Engineer: The target is an alkyl sulfatase C-terminal domain-containing protein from Actinomycetes.

Target sequence: MLASLSPTQLFGAIAVRVNGPRAWNEHIEIDIDLAEDGRYRLRLVNGVLTYTTAKQAHAADVSLRMPRLALPALLVGAGSMSELADLGIRVDGDADALWRLMSVLDAPDPDFAIVTP

Starting minibinder: NNNDDDEEEKEINLLFPLIRLIFRRIRRMVKRRKASGAGASESEKEMLEALLEFLESVLEDLENEPDKSSPKFKKLIEMVKELIEMIKKILAQ

Analyst: All structures and effects on binding here are computed, not measured.

Engineer: What does E8G+L14P+R24G do to the binder?

Analyst: Predicted affinity falls sharply. All three substitutions sit in helix 1. Binder L14 lies against target P67, L69 and L87, whereas proline only grazes L69 and L87. The glycines give up E8's contact with target M1 and R24's salt bridge to target E83. Proline and glycine also tend to destabilize helices, which may compound the damage.

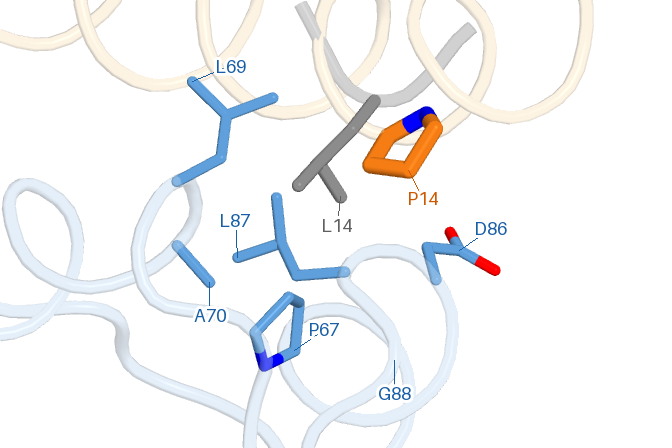
L14P is shown near target P67, L69 and L87, with the old side chain gray, the new one orange and target residues blue. In every panel, a dashed line is a polar contact in that particular model; only those that persist from model to model count as bonds in the text.

Engineer: What about R25A+S43N+L51I?

Analyst: This mutant is less likely to bind, by the model. Binder R25, in helix 1, touches target V76, hydrogen-bonds to the G77 backbone and forms a salt bridge with E83. Alanine keeps only the V76 contact. In helix 2, N43 trades contact with target R17 for a hydrogen bond to the V16 backbone, and I51 still meets L75 and V76. Losing the arginine's polar bonds is a plausible cause.

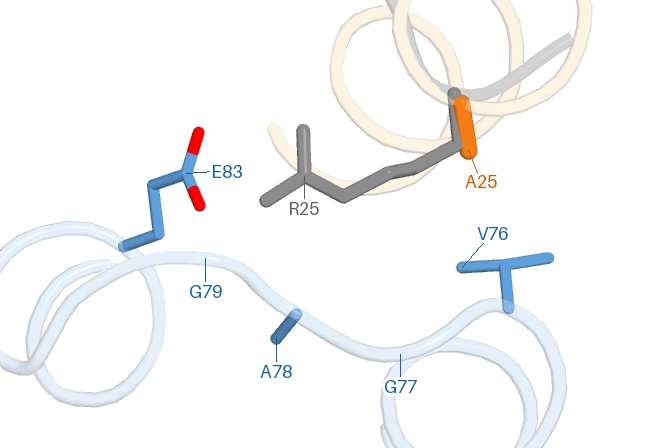
R25A is shown with target V76, G77 and E83.

Engineer: And R32F+M47Q+E53Y?

Analyst: Predicted affinity drops a long way. Binder M47, in helix 2, rests against target R17, L75 and V76. Glutamine hydrogen-bonds to R17 and the L75 backbone but loses V76, so this partly greasy spot may prefer a nonpolar side chain. Binder R25 also loses its bond to target G77 and ends up near the like-charged R17. New contacts from F32 to target P110 and from Y53 to target L5 and Q9 do not compensate.

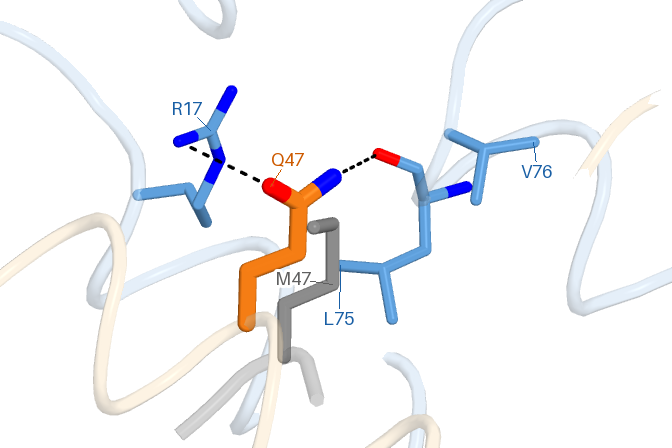
M47Q is shown with target R17, L75 and V76.

Engineer: How does L21V+R25L+D61F fare?

Analyst: By the model, it is much less likely to bind. In helix 1, the shorter V21 no longer reaches target A73, and L25 keeps V76 but cannot bond to G77 or E83. In helix 2, F61 still touches target L2 but loses the aspartate's hydrogen bond to its backbone. The mutant gives up polar bonds without gaining new partners, which probably explains the fall.

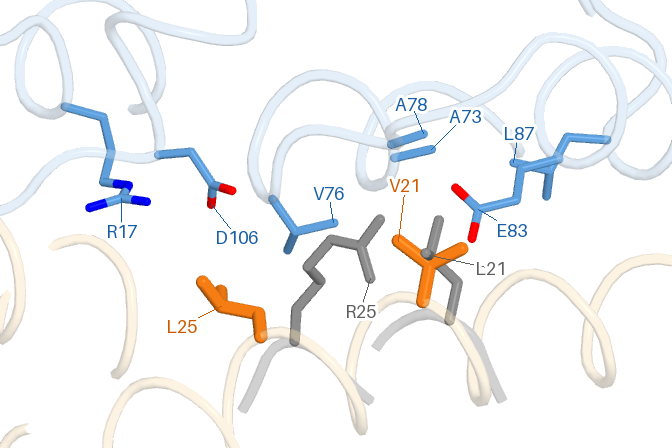
L21V and R25L are shown with target A73, V76, A78 and E83.

Engineer: What happens with L18V+I22P+L51M?

Analyst: Predicted affinity falls steeply, and the model cannot place the binder reliably, so the new contacts are unknown. In the running best, binder L18 nestles against target P72, A73 and L87, I22 meets V76, and L51 meets L75 and V76. All belong to one hydrophobic surface, and a proline within helix 1 could distort it.

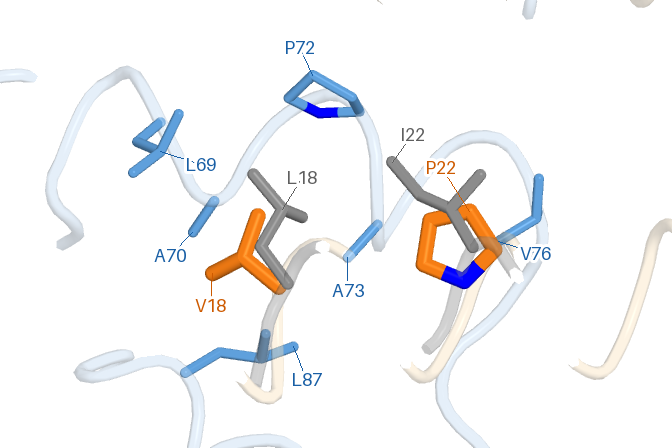
L18V and I22P are shown with target P72, A73, V76 and L87.

Engineer: And E7W+L18D+E53T?

Analyst: It is far less likely to bind, by the model, again with no trustworthy placement. Binder E7 has no stable target contact to lose, and E53 only brushes target L5 and Q9. That makes L18D the main suspect, since burying a charge against target P72, A73 and L87 should be costly.

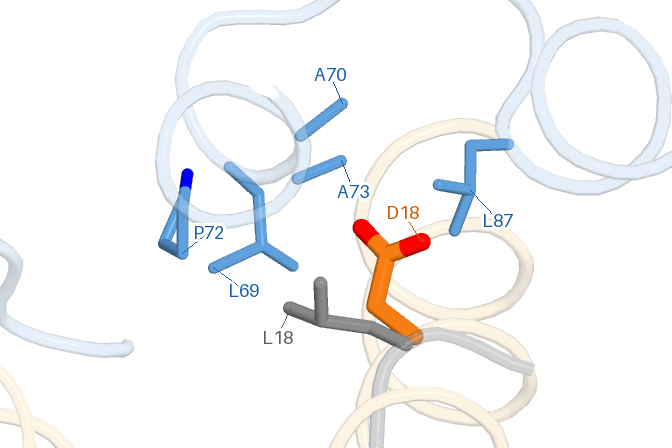
L18D, laid onto the earlier design's pose, is shown with target P72, A73 and L87.

Engineer: What does L14A+L18V+A50R give?

Analyst: A fall in predicted affinity. Binder A14 is too short to keep the leucine's contacts, and V18 touches target L69 and L87 but loses P72 and A73. R50, in helix 2, reaches target A13. With binder P17 also slipping off target L87, helix 1 seems to cover the hydrophobic patch less fully.

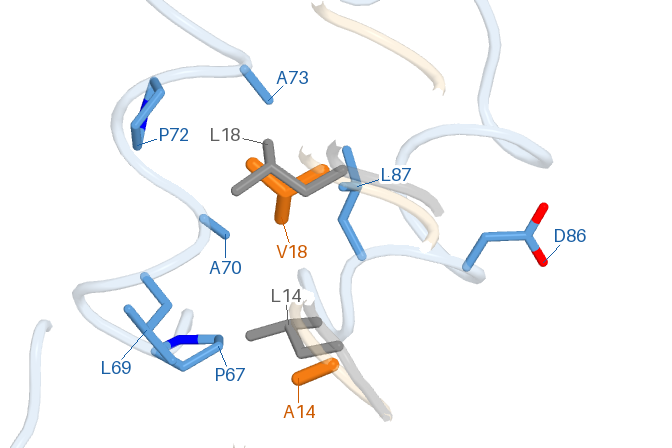
L18V and L14A are shown with target P67, L69, P72, A73 and L87.

Engineer: How about R25K+A50M+L51A?

Analyst: Predicted affinity is much lower. Binder K25 keeps the hydrogen bond to target G77 but, despite its charge, loses the E83 salt bridge. M50 fills space by target L5, Q9, A13 and L75. However, A51 loses L75 and V76, and binder M47 also leaves V76. Thinner coverage there may matter alongside the missing salt bridge.

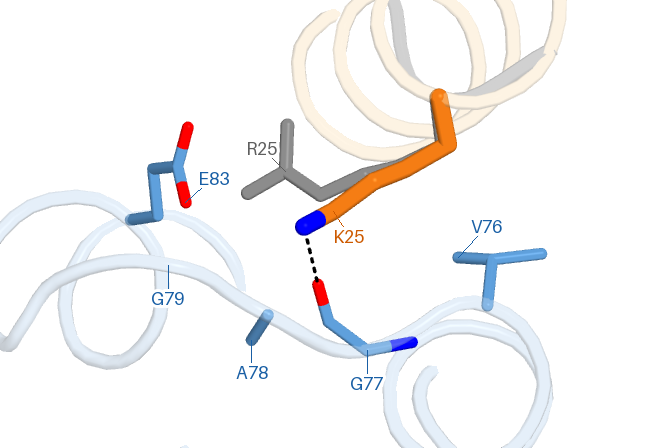
R25K is shown with target V76, G77 and E83.

Engineer: What comes of E7D+E11A+L21A?

Analyst: The mutant is much less likely to bind, by the model, and its position on the target is uncertain. In the running best, binder E11 lies along target L2 and L69, while L21 spans A73, V76, A78 and E83. Alanines would remove much of that surface at separate points on helix 1. Position 7 has no lasting contact.

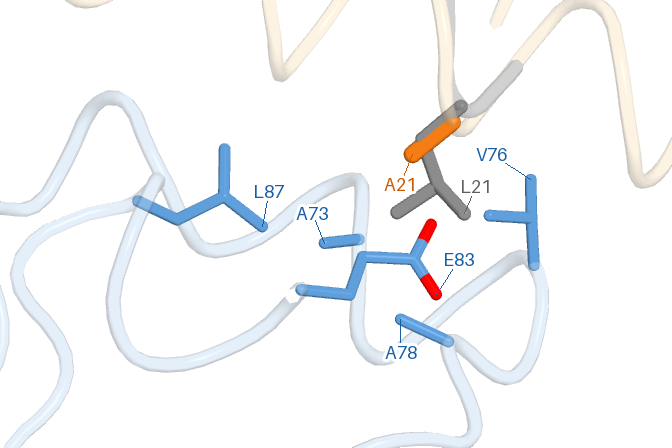
L21A is shown with target A73, V76, A78 and E83.

Engineer: And L21V+E44F+S57N?

Analyst: Predicted affinity is about unchanged. Binder V21 retains only target E83, and F44 finds no partner. N57, in helix 2, meets target A3, while binder I12 and R25 pick up target L2 and A78, perhaps offsetting the loss. Valine can evidently be tolerated at 21, which points toward R25L or D61F in the earlier mutant that contains it.

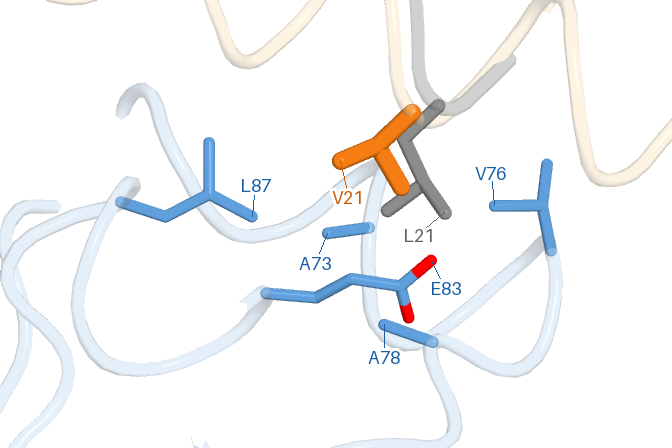
L21V is shown with target A73, V76, A78 and E83.

Engineer: What about L21M+S41D+F54L?

Analyst: Here predicted affinity falls a great deal. Binder M21 exchanges target V76 for L87, and D41 sits in a loop without target contact. In helix 2, F54 covers target L69 and P72, whereas leucine keeps P72 and trades L69 for L5. Binder S43 also loses target V16 and R17. The smaller side chain at 54 may seat helix 2 less well, though nothing isolates it.

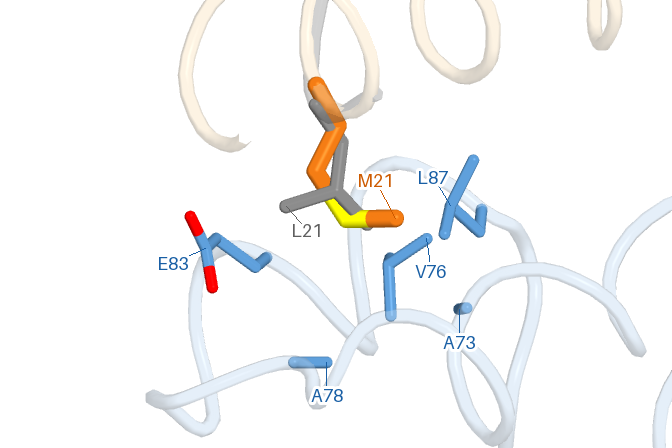
L21M is shown with target A73, V76, E83 and L87.

Engineer: And L21F+E44W+E46F?

Analyst: By the model, it is about as likely to bind as the running best, still the starting design. Binder F21 loses target A78 but adds G79 and L87. In helix 2, F46 adds target A13 to V16, and W44 skims P108. Losses elsewhere, including binder R25's bond to target G77, may cancel those gains.

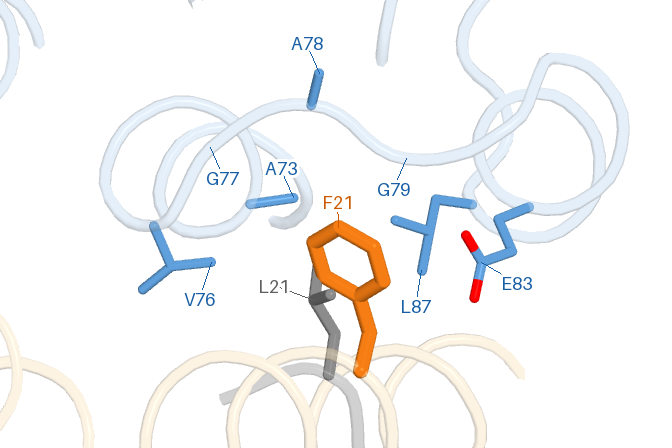
L21F is shown with target A73, V76, G79, E83 and L87.

Engineer: What does L14I+S57Q+D61S do?

Analyst: Predicted affinity rises, making this the running best. Binder I14 preserves the hydrophobic contacts with target P67, L69 and L87. In helix 2, S57 hardly reaches target S4, but the longer glutamine rests against it and hydrogen-bonds to the L5 backbone. S61 stays beside target L2, with a backbone hydrogen bond to A3 in place of L2. A better fit to the target's N-terminal loop may be responsible, but the substitutions share the credit.

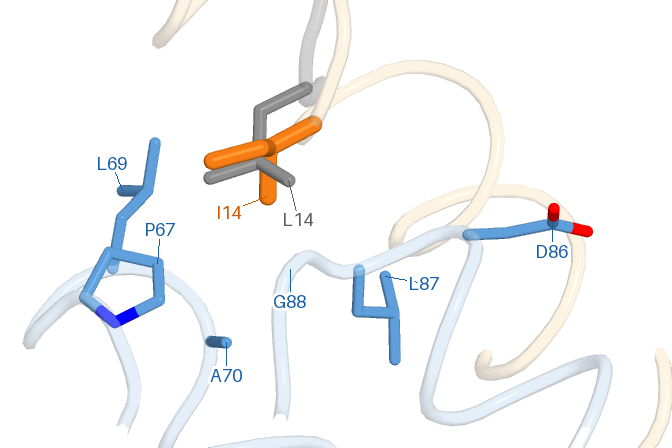
L14I is shown with target P67, L69 and L87.

Engineer: On that design, how does R27K+R32A+E46V fare?

Analyst: Predicted affinity holds roughly level, so none of these is kept. Binder positions 27 and 32, in helix 1, have little or no target contact before or after. V46 touches target A13 as well as V16, suiting these small nonpolar residues, but binder I22 loses target V76.

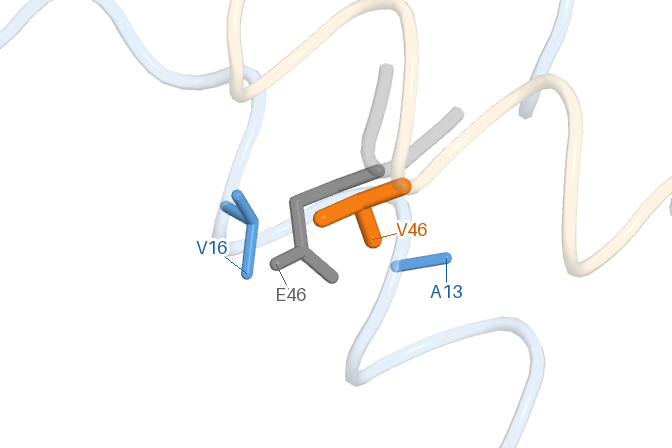
E46V is shown with target A13 and V16.

Engineer: And E8F+E46V+S70E?

Analyst: This mutant is more likely to bind, by the model, and becomes the running best. Binder V46 again adds target A13. F8 gives up the glutamate's faint contact with target M1, and loop position 70 has no stable contact either way. The valine may help, but it also appears in the previous mutant with no net gain, so the contacts do not fully explain the rise.

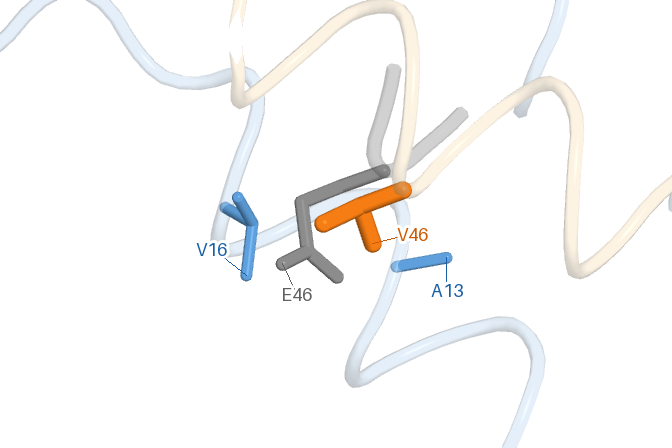
E46V is shown beside target A13 and V16.

Engineer: What about E11L+I22V+R24Q?

Analyst: Predicted affinity falls. All three lie in helix 1. Binder E11 runs along target M1, L2 and L69, while leucine, though more hydrophobic, keeps only L69. V22 still meets target V76. Neutral Q24 loses the salt bridge and scarcely reaches target E83. The changes at 11 and 24 are the likelier causes.

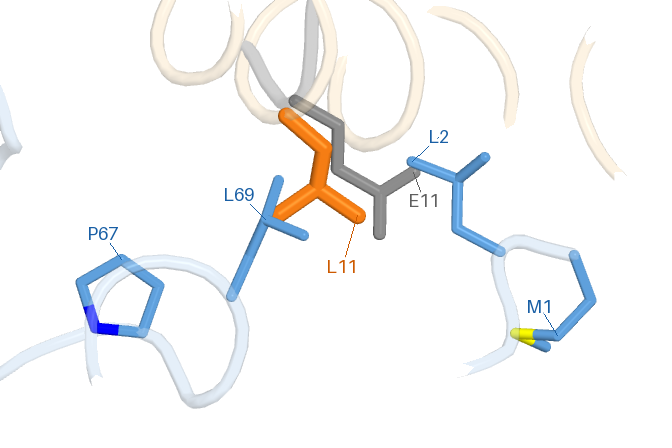
E11L is shown with target M1, L2 and L69.

Engineer: Which design is best overall?

Analyst: The one carrying E8F+L14I+E46V+S57Q+D61S+S70E. Its predicted affinity exceeds that of the start, and its interface is modelled with confidence. In this complex, binder Q57 lies against target A3, and the hydrogen bonds seen earlier from Q57 and S61 are not evident.

Final sequence: NNNDDDEFEKEINILFPLIRLIFRRIRRMVKRRKASGAGASESEKVMLEALLEFLEQVLESLENEPDKSEPKFKKLIEMVKELIEMIKKILAQ

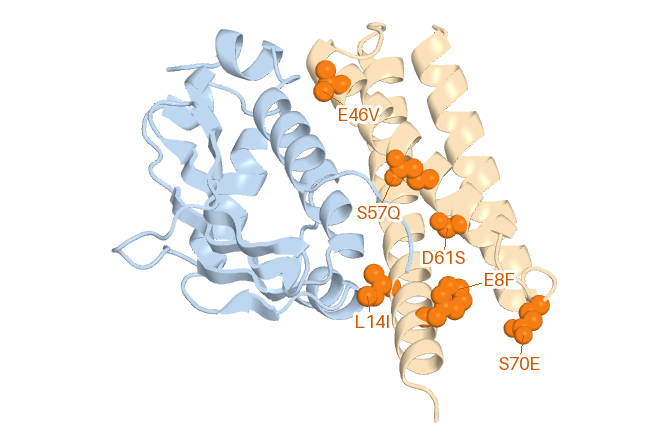
The final complex is shown with the target pale blue, the binder pale orange and side chains that differ from the start as orange spheres.

Engineer: So what does this target want from a binder?

Analyst: The predictions favor a broad hydrophobic face across two helices, although substitutions made in groups leave each preference an inference. On helix 1, that means isoleucine or leucine at 14, leucine at 18, and P17, L21 and I22, together covering target P67, L69, P72, A73, V76 and L87. Position 21 can accept valine or phenylalanine in some combinations. On helix 2, M47, L51 and F54 cover target L75, V76, L69 and P72, with valine at 46 suiting A13 and V16.

At the edges, the predictions favor arginines at binder 24 and 25 paired with target E83, and E11 and polar side chains at 57 and 61 near the target's N-terminus. They disfavor new prolines or glycines in helix 1, charged or polar replacements at 18 and 47, alanine at the main hydrophobic positions, and giving up either salt bridge.